# Reshaping a nanobody against a nucleotidyltransferase domain

The target, from a Deltaproteobacteria nucleotidyltransferase domain-containing protein: MRDALQGPALHRAIARVVARHLDPRAHRVWIVGSEATGTALPGSDVDVALEGPAPVDLERLARLRSDLDMLPTLRGFDLVDLRRTSEGFRREALRVAIPLELSASG

The starting nanobody: EVQLVESGGGLVQPGGSLRLSCAASGGTIETLTIGWFRQAPGKEREFVAAIYVLFDETAYADSVKGRFTISADNSKNTAYLQMNSLKPEDTAVYYCAKIFRGVPDDWGQGTLVTVSS

The target site spans two helical stretches, Ala13 to His21 and Arg65 to Met70, and the loop residues Met1, Ala4, Leu5 and Leu71 to Leu74. It mixes nonpolar side chains with charged ones. Numbering is sequential along each chain.

All structures and effects here come from computation, not from experiment. Each mutant is built on and compared with the parent sequence, the best design so far.

## Leucine in place of Tyr52

Tyr52, in the binder's CDR2 loop, hydrogen-bonds to target Asp67 and rests against Met70. Suppose leucine were present. Would the nanobody become a poorer binder?

Yes, a far poorer one by prediction, with no reliable bound arrangement. Losing the Asp67 bond with nothing to compensate may be the cause. The parent sequence stays.

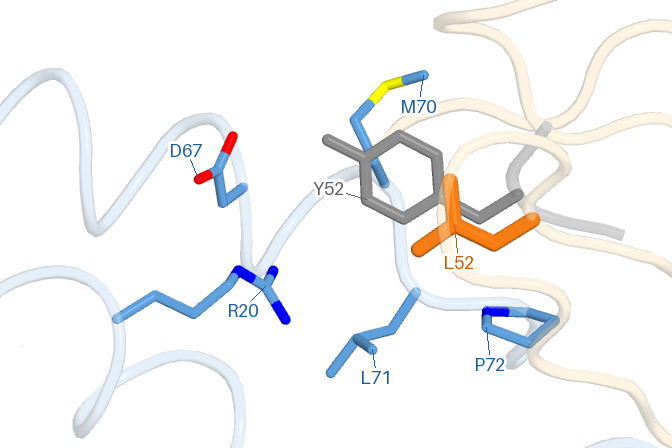
Leucine (new, orange) in place of Tyr52 (old, gray), near target Asp67 and Met70 (blue). Here and below, any dashes link polar atoms that lie close in one sampled model; only those that persist from model to model count as bonds in the text.

## Alanine in place of Leu54

Leu54, also in CDR2, makes no lasting contact with the target. True or false: alanine here would favor binding.

True, as predicted, and Ala54 joins the parent sequence. It makes no lasting contact either, so the contacts leave the gain unexplained.

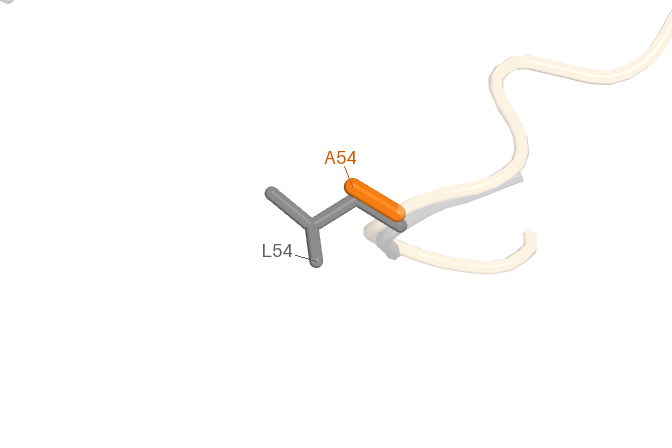
Alanine in place of Leu54, with no target residue close enough to draw.

## Leucine in place of Tyr52, tyrosine in place of Phe55, isoleucine in place of Glu57

Tyr52 meets target Asp67 and Met70, Phe55 leans on target Arg20, and Glu57 forms a salt bridge with that arginine. Would these replacements likely compromise the binder's hold?

Unlikely; the predicted hold tightens, and all three are kept. Tyr55 lies against target Arg16, Val17, Arg20 and Asp67, hydrogen-bonds to His21 and Asp67, and makes a backbone bond with Arg16. Ile57 covers target Ala13, Arg16 and Leu71, while Leu52 touches target Met70 and Leu71. Tyr55 may make leucine acceptable by taking over the Asp67 bond, though no replacement can be credited alone.

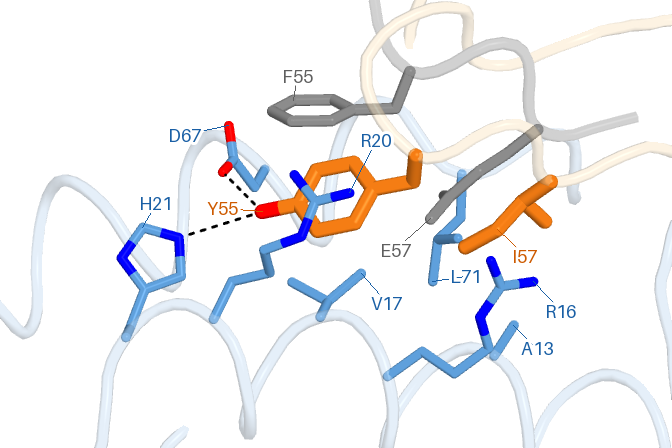
Isoleucine at 57 and tyrosine at 55, among target Arg16, Arg20, His21, Asp67 and Leu71.

## Isoleucine in place of Tyr55, glycine in place of Ala59, leucine in place of Phe100

Tyr55 bridges both target helices, Ala59 sits against target Leu5 and Pro72, and Phe100 in CDR3 covers target Asp69 and Met70. Suppose all three were replaced. Would the binder be poorer?

Yes, predicted binding is far weaker, and the mutant is dropped. Ile55 lacks the bonds to target His21 and Asp67, Gly59 only grazes the surface, and Leu100 loses target Met70. The smaller side chains probably underfill the site.

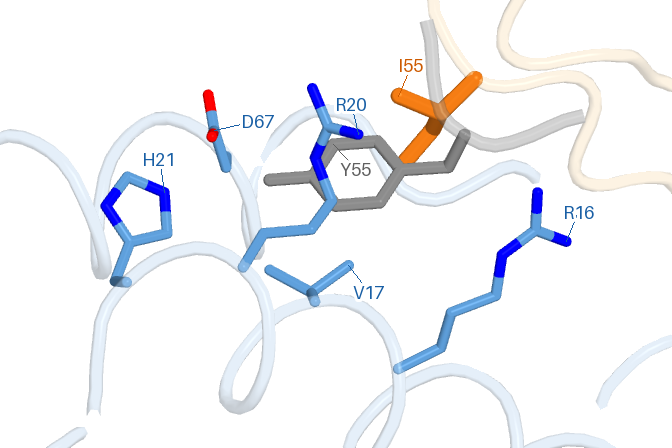
Isoleucine in place of Tyr55, near target Arg20, His21 and Asp67.

## Alanine in place of Leu32, proline in place of Ala59, threonine in place of Phe100

Leu32 in CDR1 brushes target Met70, Ala59 meets target Leu5 and Pro72, and Phe100 covers target Asp69 and Met70. True or false: these replacements would favor binding.

False; they strongly disfavor predicted binding and are discarded. Ala32 and Pro59 keep their predecessors' contacts, but Thr100 has no steady partner. Lost aromatic packing is a plausible cause, although proline's rigidity or a cavity left by Leu32 could contribute.

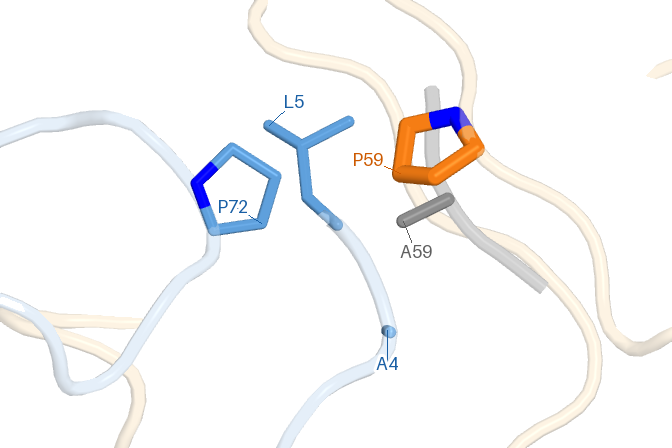
Proline in place of Ala59, beside target Ala4, Leu5 and Pro72.

## Phenylalanine in place of Leu52, glutamine in place of Ile99

Leu52 touches target Met70 and Leu71, and Ile99 touches target Met1. Would this pair likely compromise the hold?

Unlikely; the modelled hold stays about the same, and the parent sequence stands. Phe52 adds contact with target Asp67, while Gln99 leaves target Met1 and skims Met70 and Pro72. Both may be tolerated, or their effects may cancel.

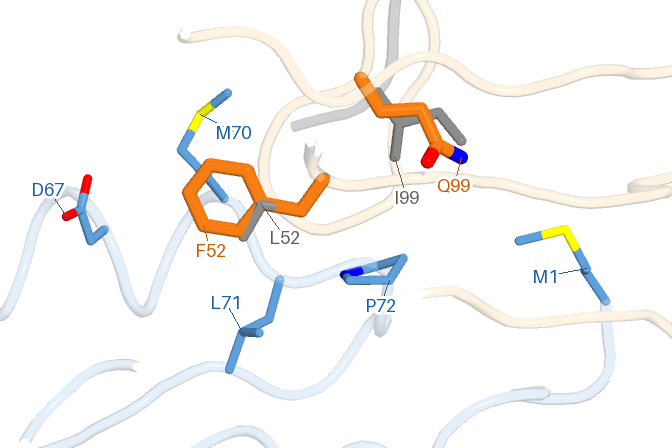
Phenylalanine at 52 and glutamine at 99, with target Met1, Asp67 and Met70.

## Isoleucine in place of Leu52, phenylalanine in place of Tyr55, methionine in place of Phe100

Leu52 and Phe100 both contact target Met70, and Tyr55 hydrogen-bonds to target His21 and Asp67. Suppose these replacements were present. Would binding suffer?

Yes, severely in the prediction, which finds no dependable placement, so none is kept. Phenylalanine lacks tyrosine's hydrogen-bonding hydroxyl, a likely cost that cannot be separated from the other replacements.

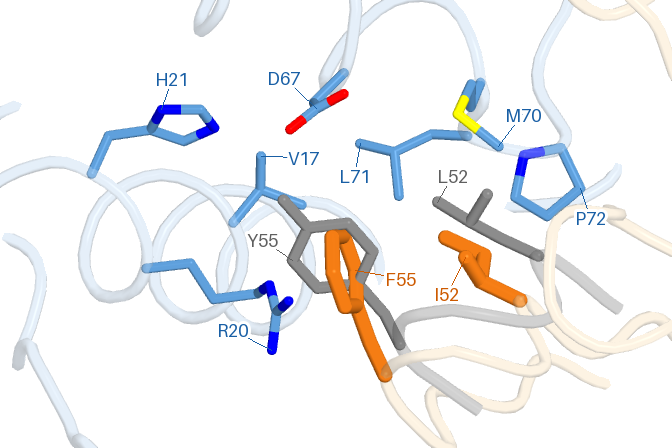
Phenylalanine at 55 and isoleucine at 52, with target His21, Asp67 and Met70.

## Methionine in place of Ile99, tyrosine in place of Phe100, tryptophan in place of Arg101

Ile99 touches target Met1, and Phe100 covers target Asp69 and Met70. Arg101 engages that aspartate through packing, a salt bridge and a backbone hydrogen bond. True or false: this trio would favor binding.

False; predicted binding weakens, and the parent sequence stays. Tyr100 preserves the ring's contacts, but Met99 loses target Met1 and Trp101 retains only the backbone bond. Tryptophan probably suits an acidic partner less well than arginine does.

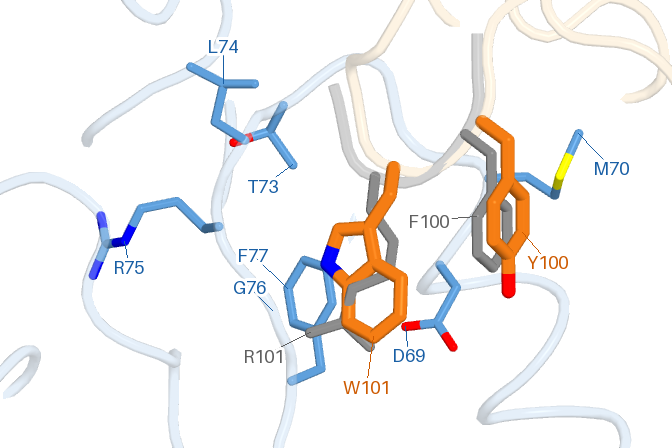
Tryptophan at 101 and tyrosine at 100, near target Asp69 and Met70.

## Threonine in place of Ile57, arginine in place of Ala59

Ile57 lies against target Ala13, Arg16 and Leu71, and Ala59 against target Leu5 and Pro72. Would these replacements likely compromise the hold?

Yes, the expected hold is far weaker, and neither is kept. No trustworthy complex emerges. This largely nonpolar patch may accommodate polar threonine or bulky, charged arginine poorly.

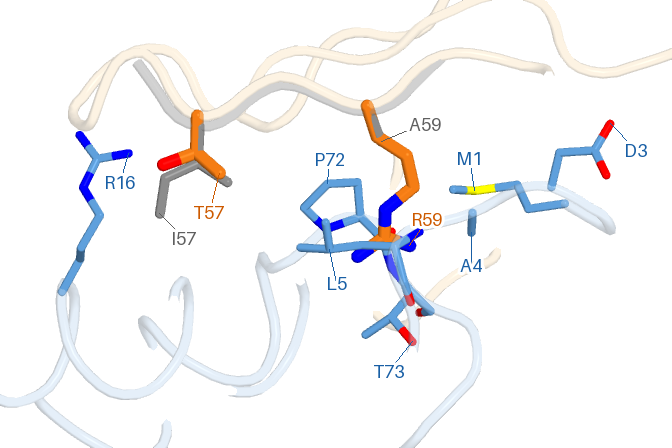
Threonine at 57 and arginine at 59, laid onto the parent's pose near target Leu5, Arg16 and Pro72.

## Isoleucine in place of Gly102

Gly102 in CDR3 lightly brushes target Met1, Thr73 and Leu74. Suppose isoleucine were present. Would the binder be poorer?

Yes, by prediction, so glycine stays. Ile102 presses against all three, plus target Ala4 and Pro72. However, Ile99 loses target Met1, and Arg101 loses its salt bridge and backbone bond to target Asp69. The added bulk seems to displace the loop, costing more than it gains.

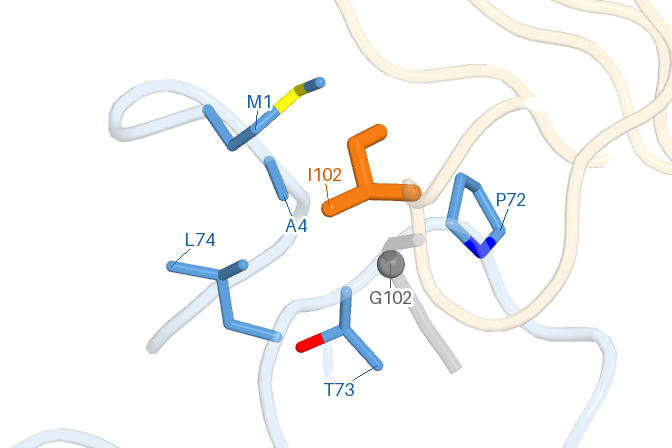
Isoleucine in place of Gly102, among target Met1, Pro72 and Leu74.

## Leucine in place of Thr31, lysine in place of Thr33

In CDR1, Thr31 grazes target Met70, and Thr33 hydrogen-bonds to that methionine's backbone. True or false: these replacements would favor binding.

False; computed binding is far worse, with no convincing placement, and both are dropped. Long, charged lysine probably cannot reproduce threonine's close hydrogen bond, though leucine may share the blame.

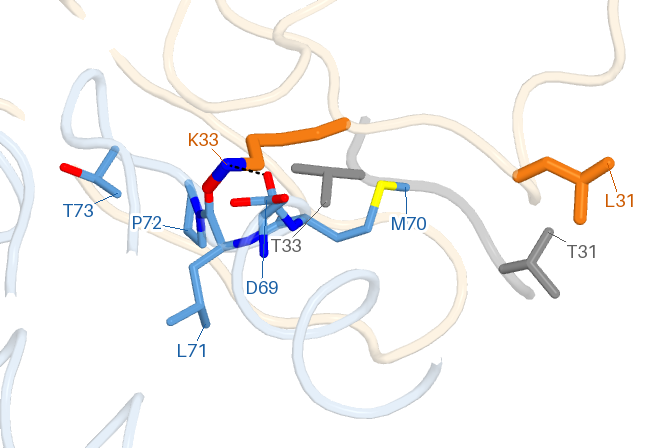
Lysine at 33 and leucine at 31, near target Met70 and Pro72.

## Alanine in place of Thr31, histidine in place of Tyr55

Thr31 skims target Met70, while Tyr55 reaches target Arg16, Val17, Arg20, His21 and Asp67. Would this pair likely loosen the hold?

Yes, the predicted hold loosens greatly, and the parent sequence stands. Ala31 still skims target Met70, but His55 packs and hydrogen-bonds only with target Arg20. Histidine appears too short to bridge the helices.

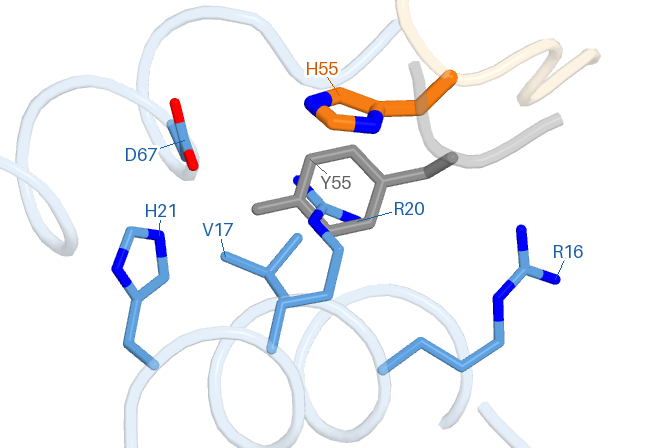
Histidine in place of Tyr55, near target Arg20, His21 and Asp67.

## Phenylalanine in place of Leu52, serine in place of Tyr55, aspartate in place of Thr58

Leu52 meets target Met70 and Leu71, Tyr55 spans the helices, and Thr58 just reaches target Leu5. Suppose all three were replaced. Would the binder be poorer?

Yes, far poorer as modelled, and the mutant is set aside. Phe52 trades target Leu71 for Asp67, Ser55 merely brushes target Arg16 and Arg20, and Asp58 grazes target Pro72. Since Phe52 is tolerated in another mutant, the missing tyrosine is the likelier cause.

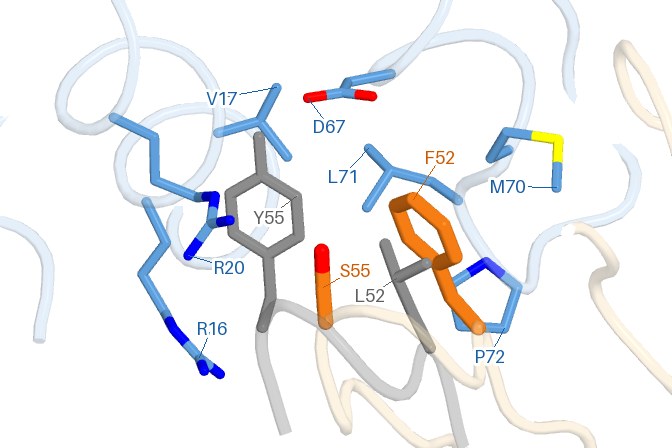
Serine at 55 and phenylalanine at 52, with target Arg20, Asp67 and Met70.

## Phenylalanine in place of Asp56, serine in place of Ile57

Asp56 has slight contact with target Arg16, and Ile57 covers target Ala13, Arg16 and Leu71. True or false: this pair would favor binding.

False; predicted binding falls sharply, no reliable complex appears, and neither is kept. As with threonine, a small polar residue at 57 may sacrifice nonpolar packing, though neither is tested alone.

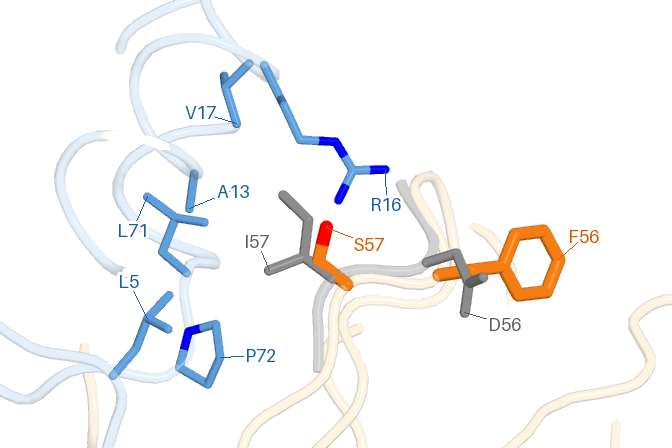
Serine at 57 and phenylalanine at 56, laid onto the parent's pose near target Ala13, Arg16 and Leu71.

## Alanine in place of Thr58, leucine in place of Ala59, tryptophan in place of Phe100

Thr58 grazes target Leu5, Ala59 sits against target Leu5 and Pro72, and Phe100 covers target Asp69 and Met70. Would these replacements likely compromise the hold?

Yes, badly according to the prediction, and they are discarded. The binder cannot be placed with confidence, perhaps because larger side chains at 59 or 100 crowd the interface.

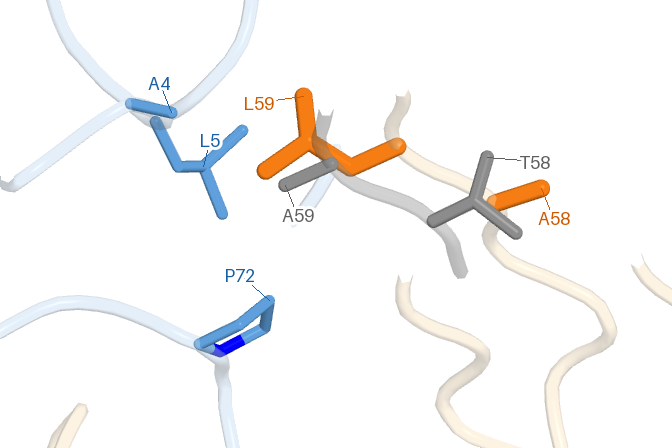
Leucine at 59 and alanine at 58, beside target Ala4, Leu5 and Pro72.

## Tyrosine in place of Phe100, threonine in place of Asp105

Phe100 rests on target Asp69 and Met70, while Asp105 in CDR3 has no steady target contact. Suppose both were replaced. Would the binder be poorer?

No, it is predicted to be better, and both are kept. Tyr100 has the same partners, Thr105 has none, and framework Phe47 gains contact with target Ala4. These contacts do not clearly explain the gain or show which replacement supplies it.

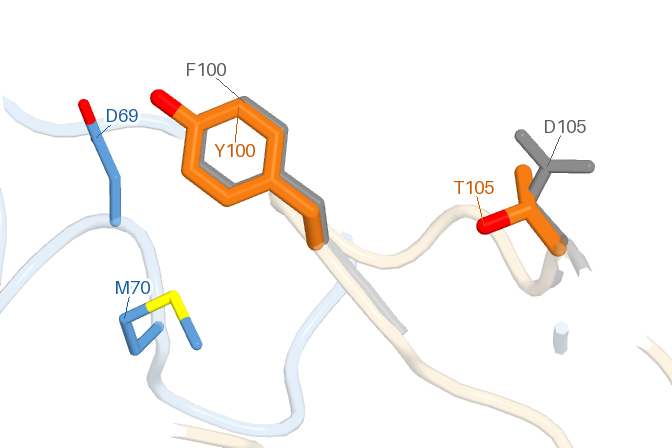
Tyrosine at 100 and threonine at 105, with target Asp69 and Met70.

## What the target asks of a binder

The best design overall, predicted to bind far better than the start and with a confidently modelled interface: EVQLVESGGGLVQPGGSLRLSCAASGGTIETLTIGWFRQAPGKEREFVAAILVAYDITAYADSVKGRFTISADNSKNTAYLQMNSLKPEDTAVYYCAKIYRGVPTDWGQGTLVTVSS

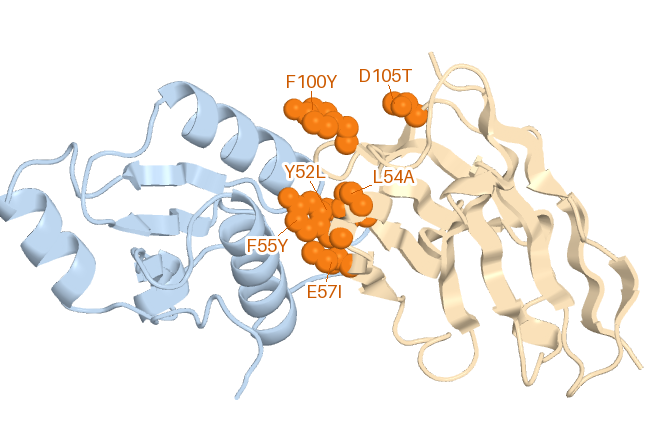
The whole complex, target pale blue and binder pale orange, with replaced side chains as orange spheres.

This nanobody carries Leu52, Ala54, Tyr55, Ile57, Tyr100 and Thr105.

The predictions favor an interface centered on CDR2: tyrosine at 55 to link target His21 and Asp67, nonpolar side chains at 52 and 57 around target Leu71, and compact alanine at 59 beside target Pro72. Around these, they favor threonine at 33 for the backbone of target Met70, tyrosine or phenylalanine at 100, and arginine at 101 against target Asp69. Alanine at 54 is preferred to leucine for unclear reasons.

They disfavor bulky isoleucine at 102 and leaving target Asp67 without a hydrogen-bond partner. Judging from combined replacements, they also disfavor losing Tyr55, small polar residues at 57, large ones at 33 or 59, and removing the ring at 100.